# Substitutions in a nanobody against a WG repeat-containing protein

An arginine stood out at this site, a long, positively charged side chain on a loop, with hydrophobic strand residues and other polar loops around it. It belonged to the target, a WG repeat-containing protein from Gammaproteobacteria, whose sequence here may represent one domain. The binder was a nanobody of 124 residues. All structures and outcomes were computed rather than measured, so every effect on binding is a prediction.

Target sequence: MKIAIFTLLLLSSFSIRANETCAYFAKETIQNKFPEWQSYDNCATYKGRILNVLPNHLSKVAFDVSGLAPFWASGHYFYLKEDGNFLSVIPFDNGADTFREGLVRSVINSKIAYFNQELQMVIPPKYDWGWPFYNGRALVCTGCKISEPDDDGHKPVKGGVWGYINKSGKEVVTVKFNQTEVPD

Starting nanobody: QVQLQESGGGLVQAGGSLRLSCAASGRTINLLLRGWFRQAPGKEREFVAAVDLVEDITYYADSVKGRFTISRDNAKNTVFLQMNSLKPEDTAVYYCAGNTAYGNPILAKAYSYWGKGTQVTVSS

Modelled complex:
């Protein structure tokens, strides 16, 4: 009369599938005076349009004098603030979109919007595409589409009607011209 | 530059309903986020509900999901919290909050503008 009791100890580390890889520039230290853009495992979650950065990573992020840092998680680029606030930005030039004349681009409701360094919306989403500001103006379009990548991997913006906006979002050239016919 | 004012708090029996209002005044045109937080005695302030005013996306704490509804009247710059099936544990001071920057809608420190709060008491 023998009873064999198998105690199956399932040690599931419940992988809270919370924490994904992120990337950022770390703060300068005595051991690392020129920190590089690096990836880190077990760093952040991006769910339901909410970015949460683990405190041990957030404390290491190098924020600039405006309190901003570029950040990457879950296939998205962001600007991160010291308080944990963030803005998803478009990728541009192999990174987070850069501020040009104090404005950066985000996609809101499938439209381009422009935000300042306080992450406040300056130009609401209205246009299907908008280029960075140059000489106080940005080239914008309605009814345009991002094309399939060309042989170089670039995605040209084609079609629609084009014009210029100033930094307050007013059309200084009305959005009604074919792309090659926009007046200066 | 933005002022927020709650109203609609009070005493209600368990299972009852209450509707809170939060009127915004000042330079309200650029508010991107509006939220509701609450604080019970001896507890930390906790998230209740929020709305992204640009994308019209709503967020709810798990403890209130299905019972509370956030809504808005843009013409009056007012956000509402409809609270149904109230429980004694919903007893708290309710604060409305607003922010002119995008950010994390569930974090209290993400909000720059706050109302003074309104008491909600749910009796058993």
């Amino acid at each position: 009369m023998k009873i064999a009791i198998f105690t199956l100890l399932l040690l599931s580390s419940f992988s809270i599938r919370a924490n994904e890889t992120c990337a950022y520039f770390a703060k300068e230290t005595i051991q690392n005076k020129f920190p590089e853009w690096q990836s880190y495992d077990n760093c952040a979650t991006y769910k339901g349009r909410i970015l949460n950065v683990l405190p041990n990573h957030l404390s290491k992020v190098a924020f600039d004098v405006s309190g901003l840092a570029p950040f990457w998680a879950s296939g998205h680029y962001f600007y991160l603030k010291e308080d944990g606030n963030f803005l998803s930005v478009i990728p541009f030039d192999n990174g987070a979109d850069t501020f040009r004349e104090g404005l950066v681009r985000s996609v809101i409701n499938s439209k381009i919007a422009y935000f300042n360094q306080e992450l406040q919306m300056v130009i609401p989403p209205k246009y299907d595409w908008g280029w960075p500001f140059y000489n106080g103006r940005a080239l914008v379009c309605t009814g345009c589409k991002i094309s399939e990548p060309d042989d170089d991997g670039h995605k040209p913006v084609k079609g629609g009607v084009w014009g210029y906006i100033n930094k307050s979002g007013k059309e200084v050239v009305t959005v009604k011209f074919n792309q090659t016919e926009v007046p200066d | 530059q933005v002022q927020l004012q709650e109203s609609g708090g009070g005493l209600v029996q368990a299972g009852g309903s209450l509707r809170l209002s939060c009127a915004a005044s000042g330079r309200t045109i650029n508010l991107l986020l509006r939220g509701w937080f609450r604080q019970a005695p001896g507890k930390e302030r906790e998230f209740v509900a929020a709305v992204d005013l640009v994308e019209d996306i709503t967020y709810y704490a798990d403890s209130v999901k299905g019972r509370f509804t956030i809504s808005r009247d843009n013409a009056k710059n007012t956000v509402f919290l409809q609270m149904n099936s109230l429980k004694p544990e919903d007893t708290a001071v309710y604060y409305c909050a607003g922010n002119t920057a995008y950010g994390n809608p569930i974090l209290a420190k993400a909000y720059s503008y706050w109302g003074k709060g309104t008491q909600v008491t749910v009796s058993s």

Numbering runs sequentially along each chain and follows no antibody scheme. Residues not identified as the target's belong to the binder.

In the starting model, E55 of CDR2 formed a salt bridge with that arginine, target R49. V54 lay against target I108, M121 and P125, and L32 of CDR1 also touched target M121. Y59, P105 and I106 gathered around target I50. From CDR3, Y102 met target L87, I108 and F115, while T100, K109 and A110 made hydrogen bonds to target Q120, D83 and N85, respectively. Each round altered the best design so far and was compared with it.

## Round 1: V54I/A110K

V54I/A110K ranked far lower than the starting design. The variant could not be placed reliably on the target, so its contacts were unknown. Isoleucine added bulk facing target I108, M121 and P125, and lysine added length and charge where the backbone of A110 had bonded to target N85. Either might have been hard to accommodate.

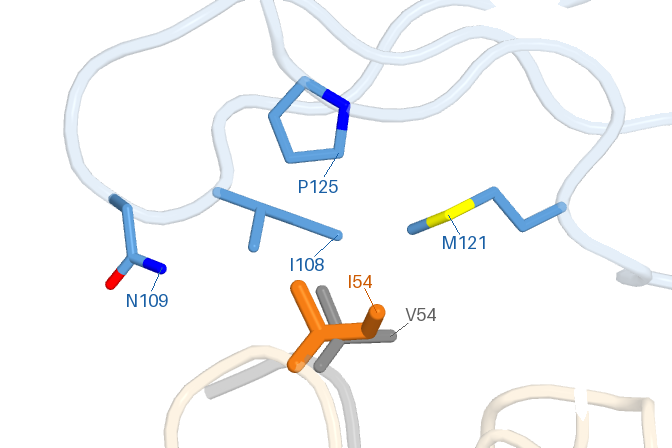
V54I near target I108, N109, M121 and P125, with the old side chain gray, the new one orange and target residues blue. These views use one predicted model apiece and draw its polar contacts as dashes; only those that persist from model to model count as bonds in the text.

## Round 2: V54A

The calculation disfavored V54A. Alanine kept the backbone hydrogen bond to target N109 but lost valine's contacts with target I108, M121 and P125. A backbone bond can survive the trimming of a side chain, whereas hydrophobic packing needs reach, and a single methyl group was probably too short.

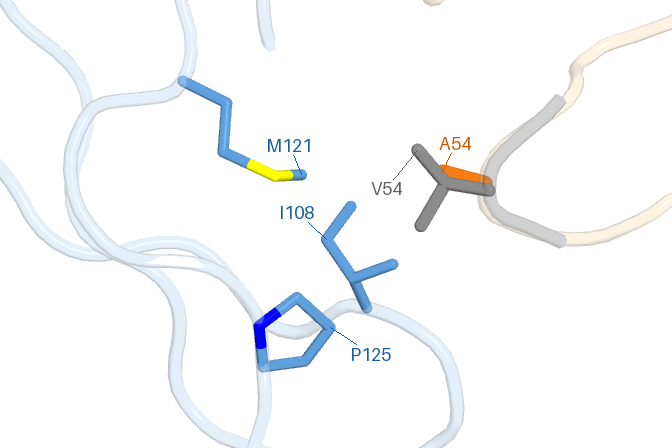
V54A beside target I108, M121 and P125.

## Round 3: I29S

I29S scored above the starting design and became the best design so far. Neither isoleucine nor serine made lasting contact with the target from this CDR1 position, so the interface did not explain the gain. A small polar residue may have suited the loop's shape or its exposure to water.

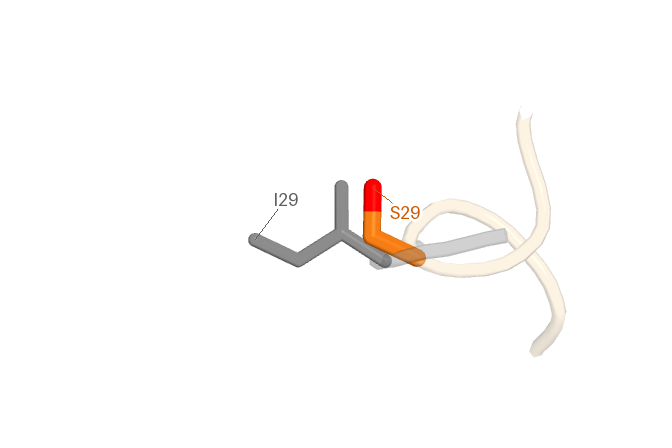
I29S, with no target residue near enough to be drawn.

## Round 4: D52E/A101V/I106Y/Y111F

D52E/A101V/I106Y/Y111F ranked higher, and all four substitutions were carried forward. In CDR2, D52 had made no regular target contact, but glutamate, one methylene longer, formed a second salt bridge with target R49. In CDR3, V101 kept alanine's contact with target L119 and also reached target K81. Y106 rested against target I50 as isoleucine had, and position 111 stayed clear of the target.

Nearby contacts shifted too. The backbone of Y102 paired with that of target F86 instead of L119, and N104 left target N85 and F86 for I50. This round alone could not divide the credit among the substitutions.

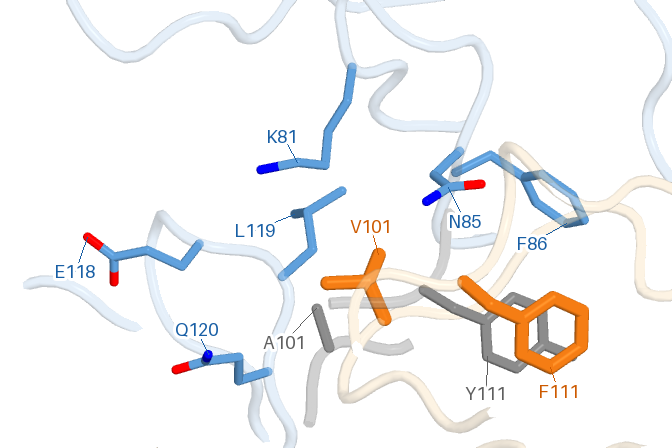
A101V and Y111F, shown with target K81, N85, F86, E118, L119 and Q120.

## Round 5: V101A

Reverting one position with V101A scored far below the best design so far. Alanine still touched target L119 but no longer reached target K81. Valine therefore mattered in this background, probably because its branched side chain filled the space between the two. Although lysine ends in a charge, its hydrocarbon stem can serve as a packing surface.

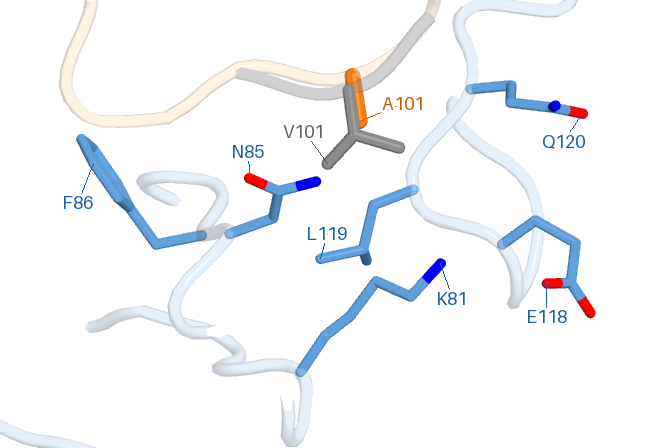
V101A among target K81, N85, F86, E118, L119 and Q120.

## Round 6: Y59F/G103L

Y59F/G103L was strongly disfavored by the calculation, which gave no dependable model of the complex. Y59 had leaned on target I50, and phenylalanine kept its ring while removing the hydroxyl. G103 had only grazed target N85 and F86, and leucine introduced a bulky side chain there. The two effects could not be separated.

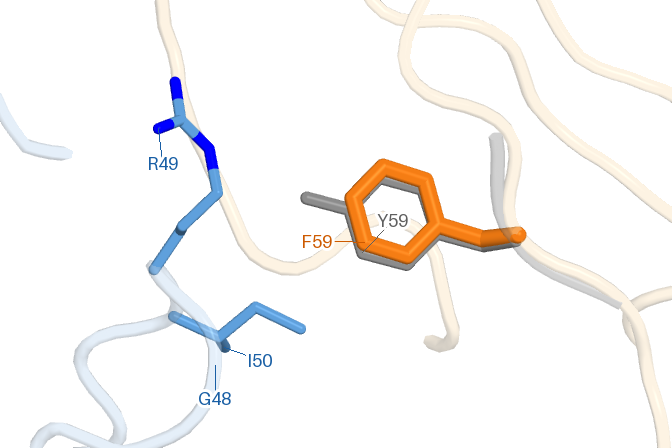
Y59F near target G48, R49 and I50, with the variant laid onto the earlier design's pose.

## Round 7: E55K

With E55K, the design ranked far lower. Glutamate had formed a salt bridge with target R49, touched target I108 and N109, and bonded to the backbone of the latter. Lysine still lay against target R49 and N109, but it put a positive charge beside the arginine and lost the hydrogen bond. Trading attraction for repulsion was the likely cost.

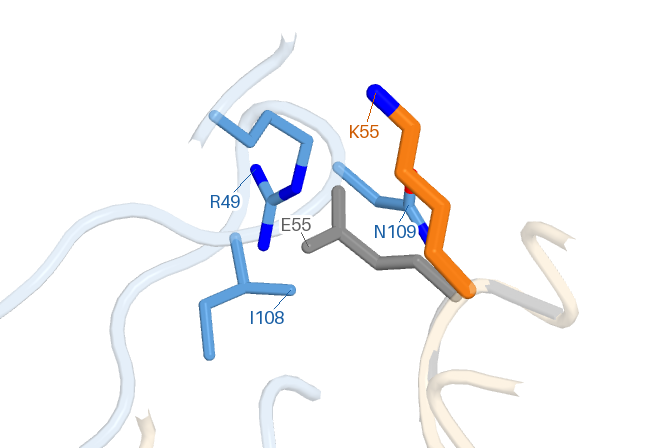
E55K beside target R49, I108 and N109.

## Round 8: G103M

G103M scored well below the best design so far, a large drop. Methionine pressed against target D83, G84 and N85, where glycine had made only slight contact with target N85 and F86. Elsewhere, Y59 gained a hydrogen bond to the backbone of target G48, and V101 and Y102 picked up target N85.

However, E52 lost its salt bridge with target R49, V101 left target L119, and Y102 left target I108. The added side chain seemed to displace the binder, making new contacts at the expense of more useful ones.

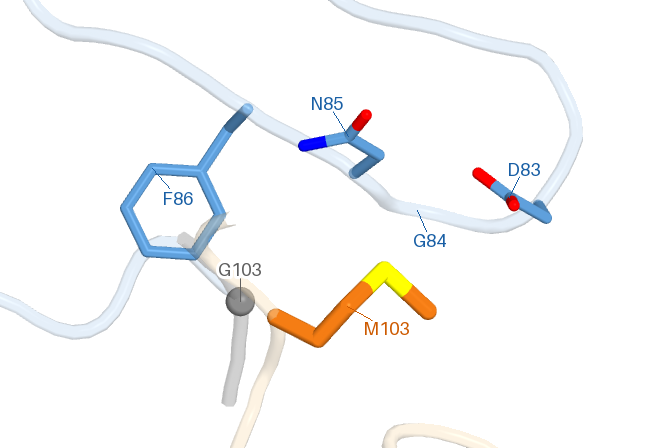
G103M with target D83, G84, N85 and F86.

## Round 9: Y59P

The calculation strongly disfavored Y59P, and the variant's placement on the target was uncertain. Proline removed the aromatic ring that had met target I50. It also restricts the backbone and lacks an amide hydrogen, so the cost could have come from lost packing, a distorted CDR2, or both.

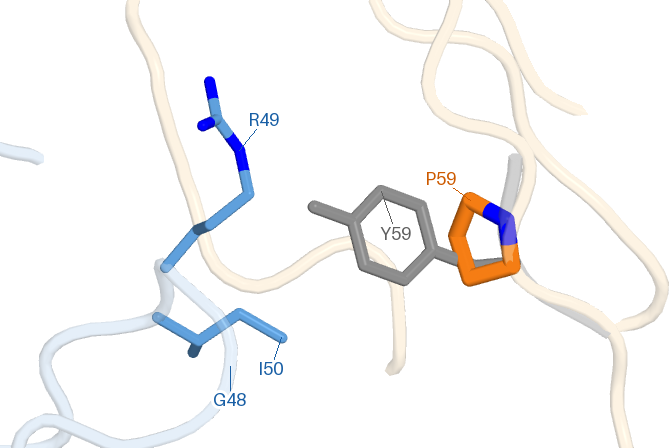
Y59P near target G48, R49 and I50, with the variant superimposed on the earlier design's pose.

## Round 10: K109R/A110S

K109R/A110S was favored by the calculation and became the best design so far. By this stage, K109 and A110 of CDR3 had been only brushing the target around D83 and N85. Arginine made a hydrogen bond to the backbone of target D83, and serine bonded to target N85 through both its backbone and its side chain.

Arginine's broad hydrogen-bonding tip and serine's small hydroxyl plausibly suited this polar edge, though neither was tested alone. Meanwhile, E55 settled against target R49 and gave up its contacts with target N109.

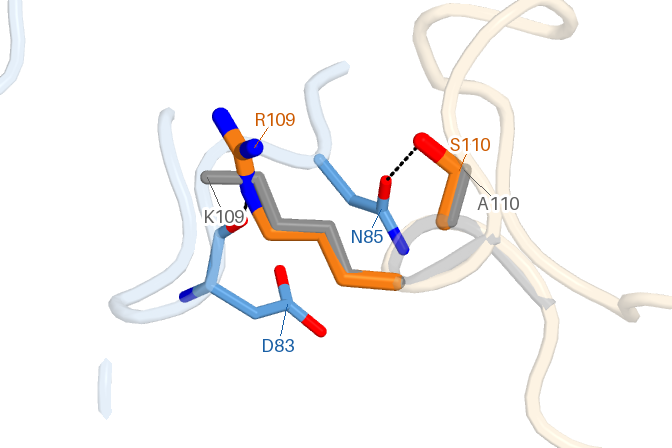
K109R and A110S facing target D83 and N85.

## Round 11: G103L/R109L

G103L/R109L ranked far lower and yielded no trustworthy bound structure. Leucine at 109 could not supply arginine's side-chain hydrogen bond to the backbone of target D83. Leucine at 103 again put bulk near target N85 and F86. Crowding there would fit the methionine result, but both substitutions remained possible causes.

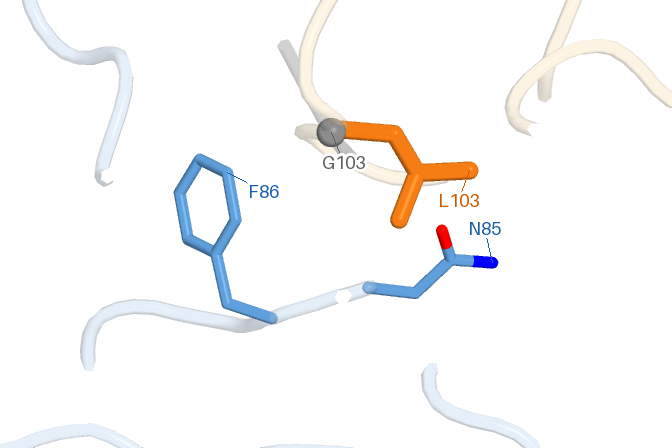
G103L beside target N85 and F86.

## Round 12: L32V/V54P/Y59N/G103D

L32V/V54P/Y59N/G103D scored far below the best design so far. With no reliable complex to inspect, only the old contacts offered clues. The substitutions shortened the side chain touching target M121, put proline where V54's backbone had bonded to target N109, removed a ring from target I50, and replaced the CDR3 glycine with a charged residue. No single one could be blamed.

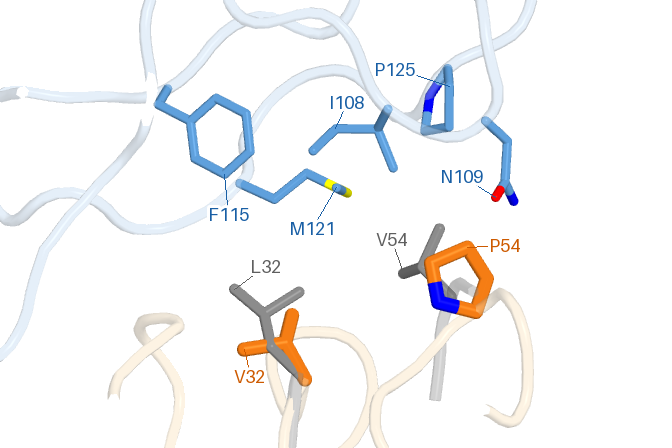
L32V and V54P near target I108, N109, F115, M121 and P125, with the variant laid onto the earlier design's pose.

## Round 13: Y59S/N99G/T100Y/V101A

Y59S/N99G/T100Y/V101A was heavily disfavored, and its position on the target was unresolved. Y59 had met target I50, N99 had skimmed target N85, and T100 had touched and hydrogen-bonded to target Q120. Removing V101's reach to target K81 had already been costly alone, so the result said little about the other three substitutions.

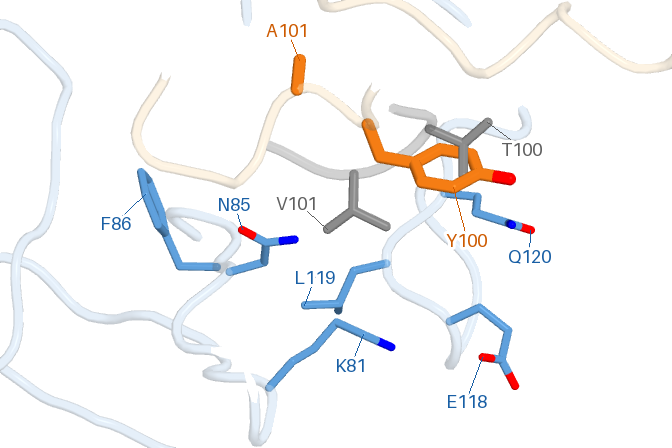
T100Y and V101A near target K81, L119, Q120 and their neighbors, with the variant overlaid on the earlier design's pose.

## Round 14: E52Q

E52Q ranked lower. Glutamine is about the size of glutamate but neutral, and the salt bridge with target R49 dwindled to a marginal contact. Y59 gained a hydrogen bond to the backbone of target G48, and Y102 gained packing against target F86, without making up the difference. Taken with the shorter aspartate's lack of contact, this suggested that position 52 needed both charge and reach.

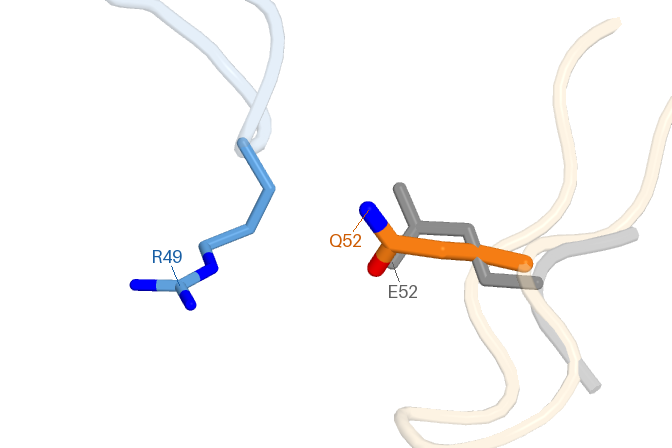
E52Q facing target R49.

## Round 15: N30D/S110Y

For N30D/S110Y, the calculation gave a far lower ranking. In CDR1, D30 lost asparagine's faint contact with target M121. Y110 lay against target D83 and N85 and bonded to the backbone of the former, but serine's bonds to target N85 disappeared.

T100 also lost its hydrogen bond to target Q120, and Y102 its backbone pairing with target F86. V101 gained contact with target Q120, while E55 shifted toward target N109. The large ring may have pushed CDR3 out of place, although a contribution from N30D could not be excluded.

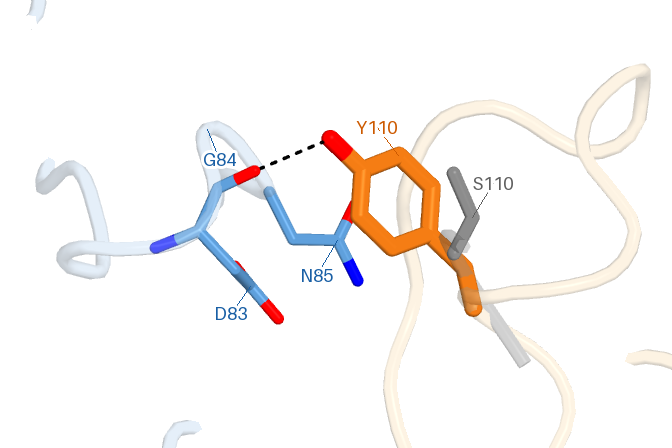
S110Y with target D83, G84 and N85.

## Round 16: L32G/Y106F

L32G/Y106F scored far below the best design so far. Glycine lost leucine's contact with target M121, whereas F106 met target I50 as tyrosine had. V54 also lost its backbone bond to target N109, and V101 gained contact with target N85. The missing leucine was the more visible change, but the tyrosine hydroxyl was never removed on its own.

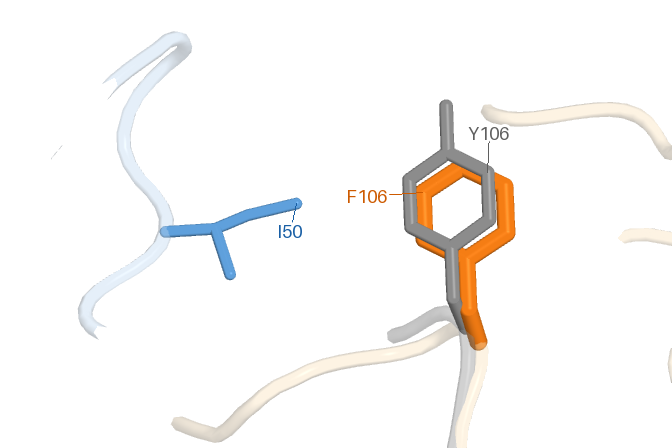
Y106F beside target I50.

## Round 17: V54I/Y102T

The calculation strongly disfavored V54I/Y102T. I54 kept valine's contacts with target I108, M121 and P125 but lost the backbone bond to target N109. T102 lost tyrosine's contacts with target L87, I108 and F115, along with the backbone pairing to target F86.

L32 reached target F115, E55 shifted toward target N109, and T100 lost its bond to target Q120. Threonine was probably too small to cover this hydrophobic surface, though isoleucine may have shared the cost.

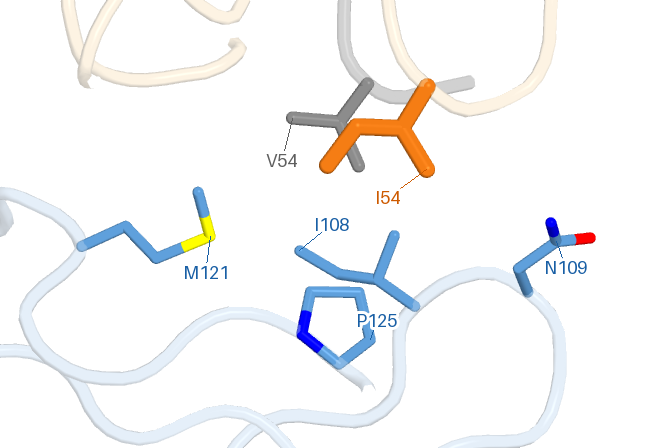
V54I among target I108, N109, M121 and P125.

## The best design

The design from round 10, carrying I29S/D52E/A101V/I106Y/K109R/A110S/Y111F, was the best overall. It ranked far higher than the start, and its interface was predicted with confidence.

Final nanobody: QVQLQESGGGLVQAGGSLRLSCAASGRTSNLLLRGWFRQAPGKEREFVAAVELVEDITYYADSVKGRFTISRDNAKNTVFLQMNSLKPEDTAVYYCAGNTVYGNPYLARSFSYWGKGTQVTVSS

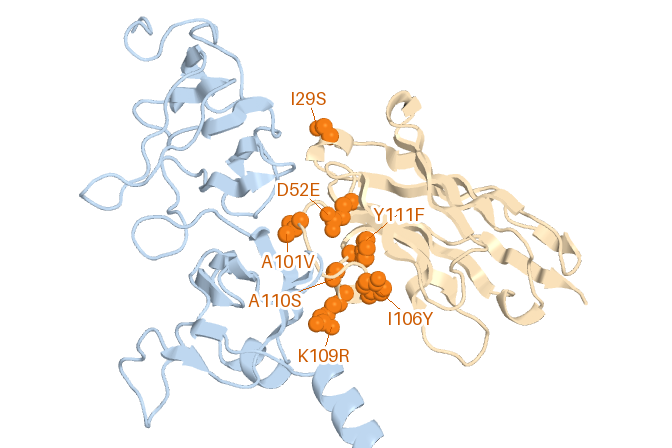
The whole final complex, with the target pale blue, the binder pale orange and side chains that differ from the start as orange spheres.

## What this target wants from a binder

The predictions favored negative charge around target R49, supplied by glutamates at 52 and 55, with I57 alongside. They also favored a branched hydrophobic side chain at 54, against target I108, M121 and P125, and at 101, between target K81 and L119. Valine served at both positions. Single substitutions supported these preferences at 52, 54, 55 and 101.

Other preferences rested mainly on combined substitutions. The favored design placed the ring of Y102 against target L87, I108 and F115, and L32 against target M121. It surrounded target I50 with Y59, N104, P105 and Y106. At the polar edges, it used hydrogen bonds from T100 to target Q120, R109 to the backbone of target D83, and the small S110 to target N85. Serine was preferred to isoleucine at 29 for reasons the contacts did not reveal.

The predictions argued against a positive charge at 55, a neutral residue at 52, alanine at 54 or 101, and proline at 59. More tentatively, they disfavored bulk at 110 and smaller side chains at 32 and 102. They favored leaving glycine at 103, where every variant with a side chain ranked far lower, even the one that visibly added contacts.